A nanobody against a lipocalin-like protein from Chitinophagaceae

Our target was a protein from the bacterial family Chitinophagaceae that contains a lipocalin-like domain. The site ran across several of its strands and neighbouring loops, with a helix at one side. Every structure and outcome here came from computation, and none was tested at the bench.

The target sequence: MKNILLFGFFFCTLAGCKKIIESTQENLVVKAMTDGQWKVTRFKRDTADVTANFAPYLFQFRTDNTVEALNNNAVESKGSWAADAAARTIVSSFNNNAALTLQLLNGTWTITNNSWTFVEAIQTVNGEVRTLRLDK

The starting binder, a 119-residue nanobody: QVQLVESGGGLVQAGGSLRLSCGASGTTSIPNVMGWYRQASGKQRELVASILSQGFTRYADSVKGRFTISRDNAKNTVYLQMNSLKPEDTAVYYCKATLIELRSADTYWGQGTQVTVSS

A model of the two together, with the target as the first chain:
């Protein structure tokens, strides 16, 4: 965030400044997500660590709201995604004919920690807490 | 054969409003992504707004707070409510739909509808 200092911060109404900040943050999230390919380096279902199931996968996010799950460098499945910088969420959706492992990524993930090269996120699905870490 | 049909374009004075509609036919699937793009004369086509089948939206910076995208999945229709229109919003507006199968994302475009905002 440090390198996104906009000169608009010095002249902002509350509504105008909020919109500029939110727009800039969302563009940065999209740029970070779509730059390069991501690997799942942690996935837990409650206390069960199922990270190994993701071992063959890389993920390519695209600005047209599509995401590709690459299995050994070949597209296995495509899905959709979106980010909401103000809510600090990323949503993803693979169709029900995708591998069950990929369907674990479905839903709205709340970002709990991140940088340009990693994302940590959490969601709860029917009482099951899922934690996720992506690295470039 | 998937077809997209836009409506609602036209001529409007600055500060006015228009509502664009785009219906998708020729498929029983709900498009995973629908959106609006625009192309002003001499410029490249650009994203205006997109919406996932789950309702999540994205907007170009230039239209945030003025435009609202929405969709009706039962009708396979996407809408763009355009308020506080400016002359720089003048463009041909294209509907886009993306249907995602297992390994493919098939993209369909409408023929476009002209929006002209006079000062």
């Amino acid at each position: 965030m440090k390198n996104i200092l906009l000169f608009g911060f010095f002249f902002c109404t509350l509504a105008g400044c909020k919109k500029i900040i939110e727009s800039t943050q969302e563009n940065l999230v999209v740029k970070a997500m779509t730059d390069g390919q991501w690997k799942v380096t942690r996935f837990k279902r409650d206390t069960a660590d199922v990270t190994a199931n993701f071992a063959p996968y890389l993920f390519q996010f695209r600005t047209d709201n599509t995401v590709e799950a690459l299995n050994n460098n070949a597209v296995e499945s495509k899905g959709s995604w979106a980010a909401d910088a103000a809510a600090r969420t990323i949503v993803s959706s693979f169709n029900n004919n995708a591998a069950l492992t990929l369907q674990l990524l479905n839903g709205t993930w709340t970002i709990t920690n991140n940088s340009w090269t990693f994302v940590e996120a959490i969601q709860t699905v029917n009482g099951e807490v899922r934690t996720l870490r992506l690295d470039k | 054969q998937v077809q997209l049909v836009e409506s609602g374009g036209g001529l409007v004075q600055a500060g006015g409003s228009l509502r664009l509609s785009c219906g998708a036919s020729g498929t029983t699937s709900i498009p995973n992504v629908m959106g609006w793009y625009r192309q002003a004369s001499g410029k490249q086509r650009e994203l205006v707004a997109s919406i996932l089948s789950q309702g999540f939206t994205r907007y170009a910076d230039s239209v945030k707070g003025r435009f609202t995208i929405s969709r009706d999945n039962a009708k396979n229709t996407v809408y763009l409510q355009m308020n506080s229109l400016k002359p720089e919003d003048t463009a041909v507006y294209y509907c886009k739909a993306t249907l995602i199968e297992l390994r493919s994302a098939d993209t369909y475009w409408g023929q476009g509808t002209q929006v002209t905002v006079s000062s």

We number residues sequentially along each chain, without an antibody numbering scheme. At the start, the binder's CDR2 loop lay against target Asn65 and the strand residues around Ala82 and Val91, while CDR3 covered target Glu76 to Ser80 and the loop around Asn97. Binder framework residues Asp61 and Lys64 met the target helix. Each variant was built on the working design, the best so far, and compared with it. All swaps were in the binder.

Variant 1. Arg58Asn with Ile100Lys was predicted to destabilize the complex severely. In CDR2, Arg58 had rested against target Val30 and hydrogen-bonded to the backbone of Thr63. In CDR3, Ile100 had covered target Lys78, Gly79 and Ser80. The variant could not be placed reliably. Shortening the arginine or putting a charge on that strand surface could each have been responsible.

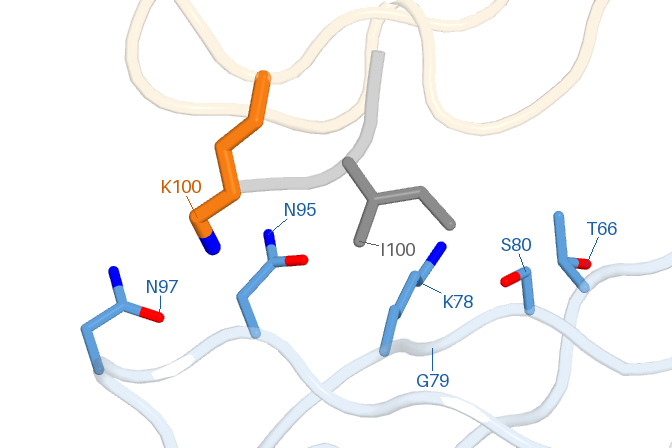
Ile100Lys, laid onto the earlier pose near target Lys78, Gly79 and Ser80, with the old side chain gray, the new one orange and target residues blue. In every panel, a dashed line is a polar contact in that particular model; the discussion ignores those that don't recur across predictions.

Variant 2. Thr98Ile, in CDR3, was expected to enhance affinity. Threonine had only grazed target Thr66, whereas isoleucine settled against both Asp64 and Thr66. Even polar residues offer carbon atoms to pack against, and the larger, nonpolar side chain probably made better use of them. This became the working design.

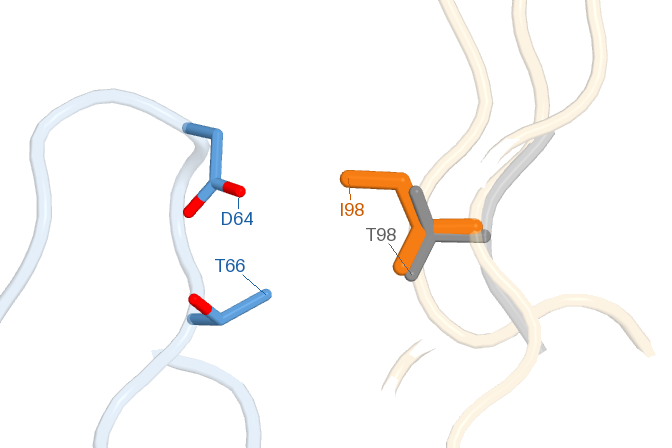
Thr98Ile beside target Asp64 and Thr66.

Variant 3. With Ile100Ser and Leu102Asn, predicted affinity decreased sharply. Ile100 had covered the target strand at Gly79, while Leu102, also in CDR3, had leaned on target Asn97 and Ala98 and made a backbone-to-backbone hydrogen bond with Lys78. No dependable binding geometry remained. Making both side chains polar plausibly removed much of the loop's hydrophobic grip.

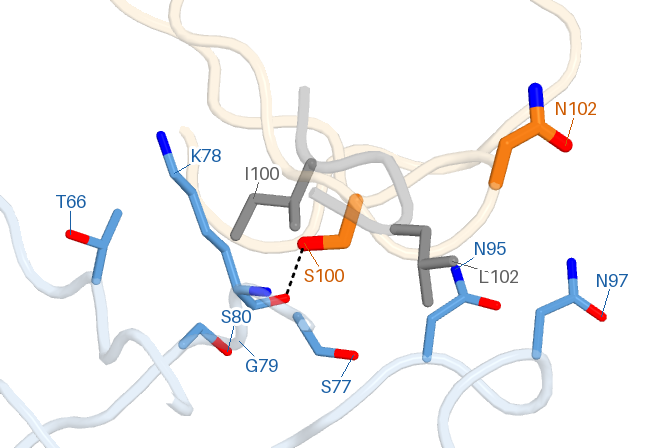
Ile100Ser and Leu102Asn near target Lys78, Gly79, Ser80 and Asn97.

Variant 4. Ile100Leu alone was predicted to destabilize the complex. Leucine still reached target Lys78 and Gly79, but lost the contact with Ser80 and the backbone hydrogen bond to Asn95. Binder Lys64 also lost a hydrogen bond to target Ser23. These side chains are isomers, so shape seemed to matter: isoleucine branches closer to the backbone and may have fitted this strand more snugly.

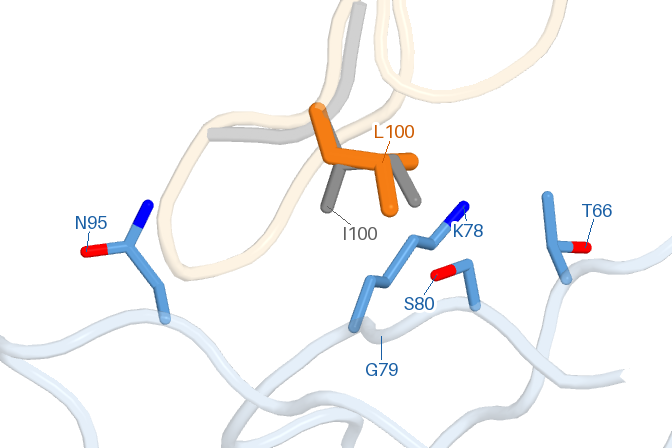
Ile100Leu against target Lys78, Gly79, Ser80 and Asn95.

Variant 5. Arg103Phe and Ala105Met, both in CDR3, were expected to reduce affinity greatly. Arg103 had lain against target Glu76, and Ala105 had just brushed Thr66 and Lys78. The new pose was too uncertain to read. Losing a positive charge beside a glutamate may have hurt, as may crowding from methionine, but we could not separate the two.

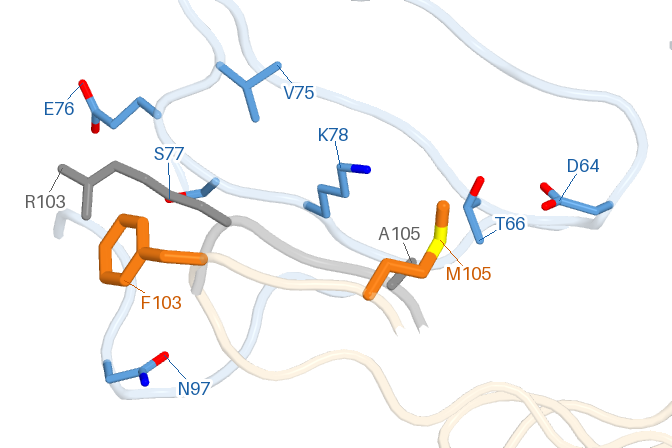
Arg103Phe and Ala105Met, laid onto the earlier pose near target Thr66, Glu76 and Lys78.

Variant 6. Predicted affinity increased with Leu52Ile, in CDR2. Leucine had contacted target Ser80, Trp81 and Ala82; isoleucine contacted Asn65 and Ala82, and binder Phe56 now reached Ala82 too. The shifted branch may have seated CDR2 better, even though hydrogen bonds from binder Lys64 to target Ser23 and from the Ile100 backbone to target Asn95 disappeared. We carried this swap forward.

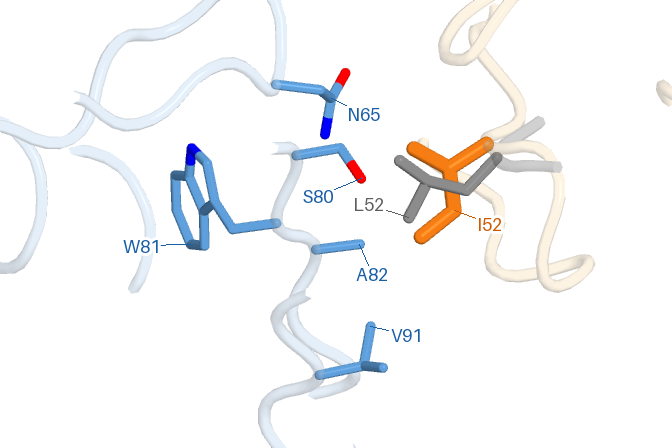
Leu52Ile among target Asn65, Ser80, Trp81 and Ala82.

Variant 7. Gln54Thr, in CDR2, was expected to reduce affinity. Glutamine had hydrogen-bonded to target Ser93, while threonine merely skimmed Val91 and was probably too short to engage this strand. The backbone bond from binder Ile100 to target Asn95 returned, without making up the difference.

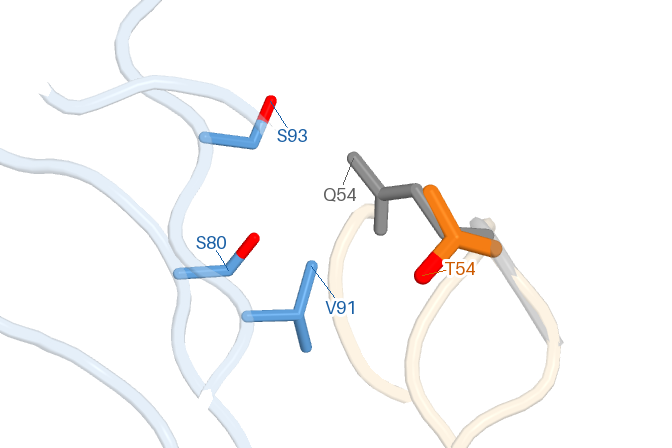
Gln54Thr near target Val91 and Ser93.

Variant 8. Phe56Tyr left predicted affinity essentially unchanged. This CDR2 ring kept its contacts with target Ala82, Asp84 and Val91, added Ala83, and used its new hydroxyl to bond with Thr89. Meanwhile, binder Gln54 lost its bond to target Ser93. The gains and the loss may have cancelled, and the working design kept phenylalanine.

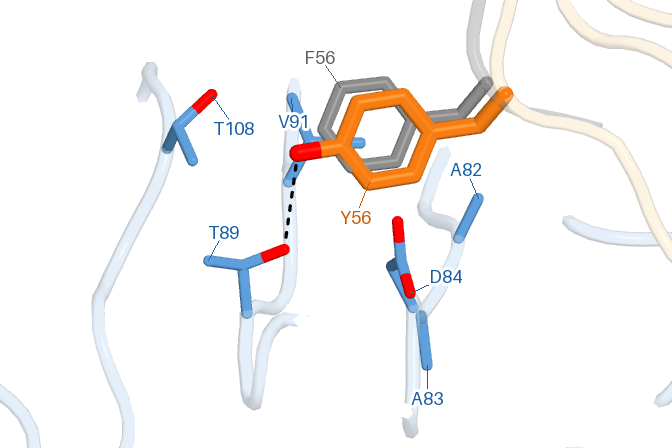
Phe56Tyr beside target Ala82, Asp84, Thr89 and Val91.

Variant 9. Together, Asn32Asp and Gln54Asp were predicted to destabilize the complex. Residue 32, in CDR1, went from a faint contact with target Ser80 to no lasting contact. Asp54 gave up the bond to target Ser93 and hardly reached Val91, although binder Lys64 gained contact with target Ser23. The resemblance to Gln54Thr suggested that shortening residue 54 was again costly, but this pair could not prove it.

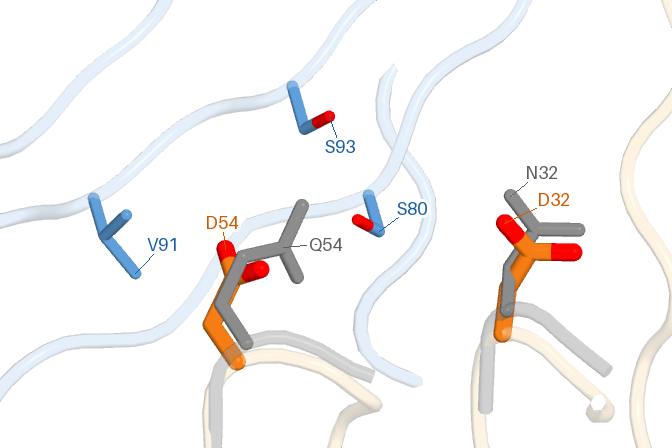
Gln54Asp and Asn32Asp near target Ser80, Val91 and Ser93.

Variant 10. Predicted affinity decreased steeply with Arg58Tyr and Ile98Lys, and no trustworthy pose emerged. Arg58 had spanned target Val30 and the Thr63 backbone, which a rigid ring might struggle to do. Ile98 had fitted against target Asp64 and Thr66, where lysine might have paid a price for burying its charge. Either swap could have caused the loss.

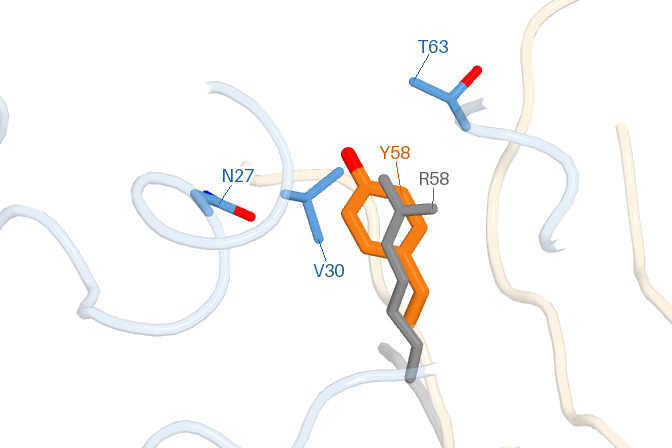
Arg58Tyr near target Asn27, Val30 and Thr63.

Variant 11. Leu102Gly with Arg103Leu was expected to reduce affinity by a wide margin. Gly102 lost the backbone bond with target Lys78 and the packing against Asn97 and Ala98, leaving only glancing contacts. Leu103 actually sat closer against target Val75 and Glu76 than arginine had. Binder Ile100 regained its bond to target Asn95 but let go of Ser80. Flexible glycine may have loosened the loop, though losing arginine's charge could also have contributed.

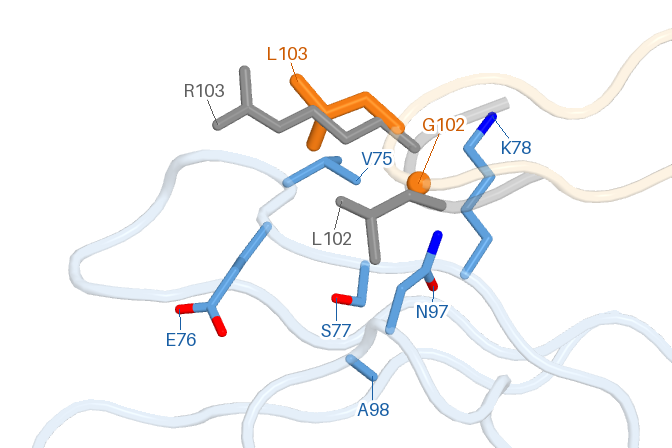
Leu102Gly and Arg103Leu along target Val75, Glu76, Lys78, Asn97 and Ala98.

Variant 12. Asn32Asp with Phe56Val was predicted to stabilize the complex. Residue 32 remained at the fringe of target Ser80. Val56 kept target Ala82 and Val91 but dropped Asp84, and binder Ile52 and Gln54 both closed onto Val91. The smaller side chain may have let CDR2 gather around this nonpolar patch, although neither swap was tested alone. Gln54 lost its bond to target Ser93, so that bond was evidently dispensable. Both swaps entered the working design.

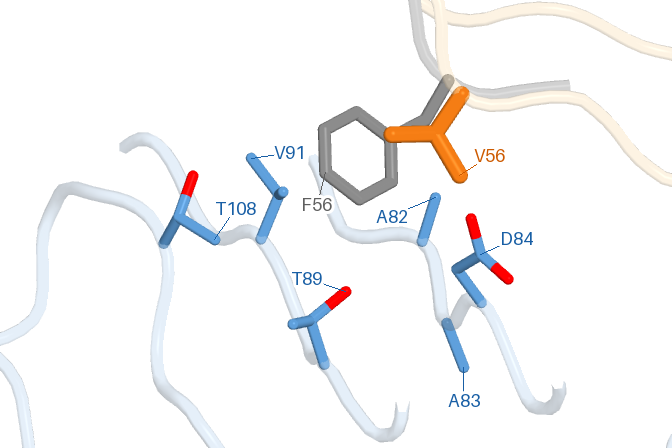
Phe56Val beside target Ala82, Asp84 and Val91.

Variant 13. Leu102Val made no appreciable difference to predicted affinity. Valine preserved the backbone bond with target Lys78 and traded contact with Ala98 for Asn95 and Asn97. Elsewhere, binder Val56 slipped off target Val91, and binder Asp61 off Ser23. A smaller hydrophobic residue apparently sufficed while the backbone pairing held, but we kept leucine.

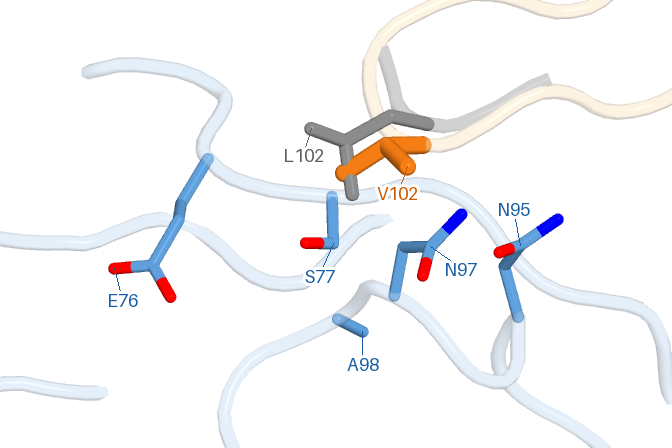
Leu102Val near target Asn95, Asn97 and Ala98.

Variant 14. Thr57Asp, in CDR2, was predicted to leave the complex about as stable as before. Both side chains were only marginally in touch with target Glu26 and Ala83, which probably explained the tolerance. Binder Lys64 lost its salt bridge to target Glu26 and replaced binder Asp61 against Ser23, at no evident net cost. Threonine stayed.

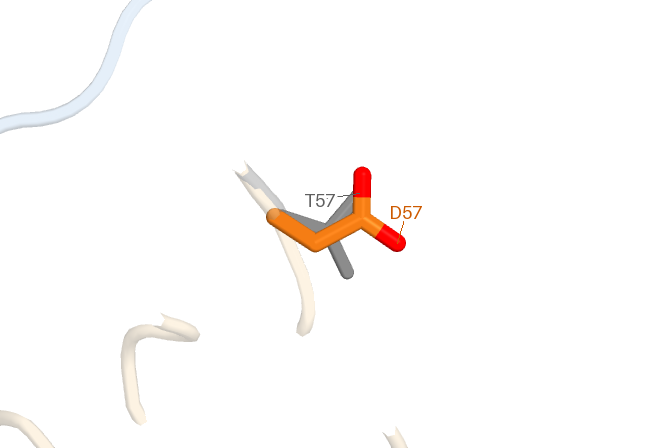
Thr57Asp, with no target residue close enough to be drawn.

Variant 15. Predicted affinity decreased with Val56Thr and Ser104Glu. Thr56 held target Ala82 but lost Val91, even as binder Gln54 recovered its bond to target Ser93. Residue 104, in CDR3, only brushed target Lys78 before and after. Replacing a methyl with a hydroxyl may have suited the nonpolar patch poorly, but the Val91 contact had also vanished harmlessly in variant 13, and the glutamate could have played a part.

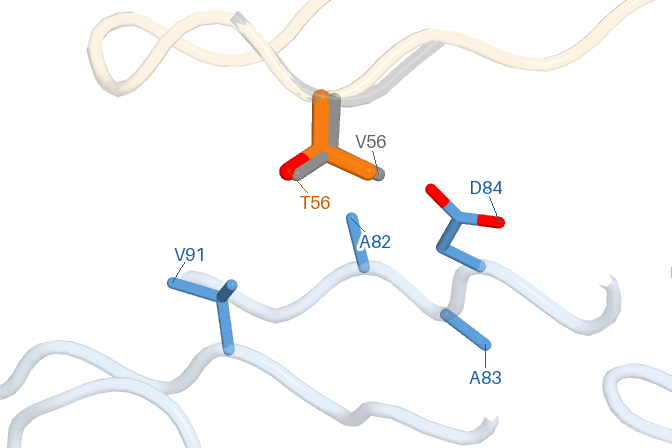
Val56Thr beside target Ala82 and Val91.

Variant 16. Glu101Lys was expected to leave affinity much the same. Either side chain at this CDR3 position lay at the edge of target Lys78 and Asn95, and the only contact lost was between binder Asp61 and target Ser23. Tolerating a charge reversal suggested that the side chain faced mostly solvent. The swap was not adopted.

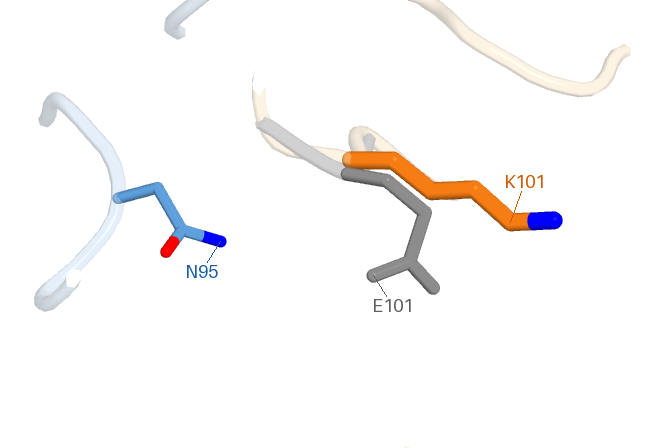
Glu101Lys near target Asn95.

The best design overall was therefore variant 12, carrying Asn32Asp, Leu52Ile, Phe56Val and Thr98Ile. Its interface was modelled with confidence, and its predicted affinity was far above that of the starting nanobody.

Its sequence: QVQLVESGGGLVQAGGSLRLSCGASGTTSIPDVMGWYRQASGKQRELVASIISQGVTRYADSVKGRFTISRDNAKNTVYLQMNSLKPEDTAVYYCKAILIELRSADTYWGQGTQVTVSS

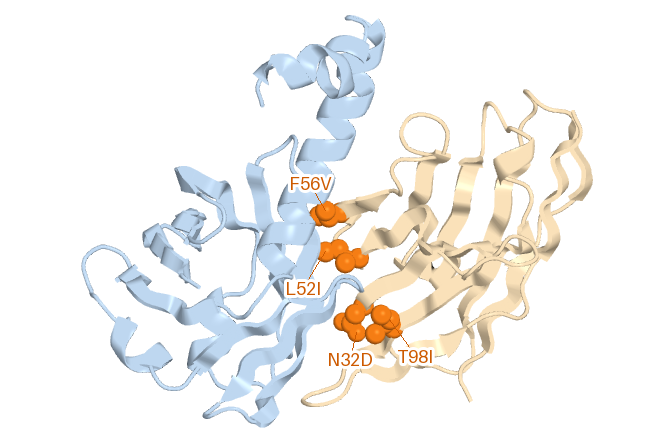
The whole final complex, with the target pale blue, the binder pale orange and side chains that differ from the start as orange spheres.

So what did this target want? The predictions favored branched, nonpolar side chains against its strands: binder Ile98 against target Asp64 and Thr66, Ile100 over Lys78 to Ser80, and Ile52 against Asn65, Trp81, Ala82 and Val91. At both 52 and 100, isoleucine outperformed leucine. They favored a long side chain such as glutamine at 54, and valine at 56, with the caveat that it arrived alongside Asp32. At 102, leucine or valine served, with the backbone bonded to target Lys78.

The predictions also favored keeping binder Arg58 by target Val30 and Thr63, and Arg103 by Glu76, though these were only changed in pairs. Binder Val33 and Ser50 met target Asn65 but were never varied, while positions 57 and 101 tolerated changes of charge. The things to avoid were a shortened residue 54 and, judging from paired swaps, polar or charged side chains at 56, 98, 100 and 102, or glycine at 102. Across these models, close nonpolar fit was a better guide than gaining an extra hydrogen bond.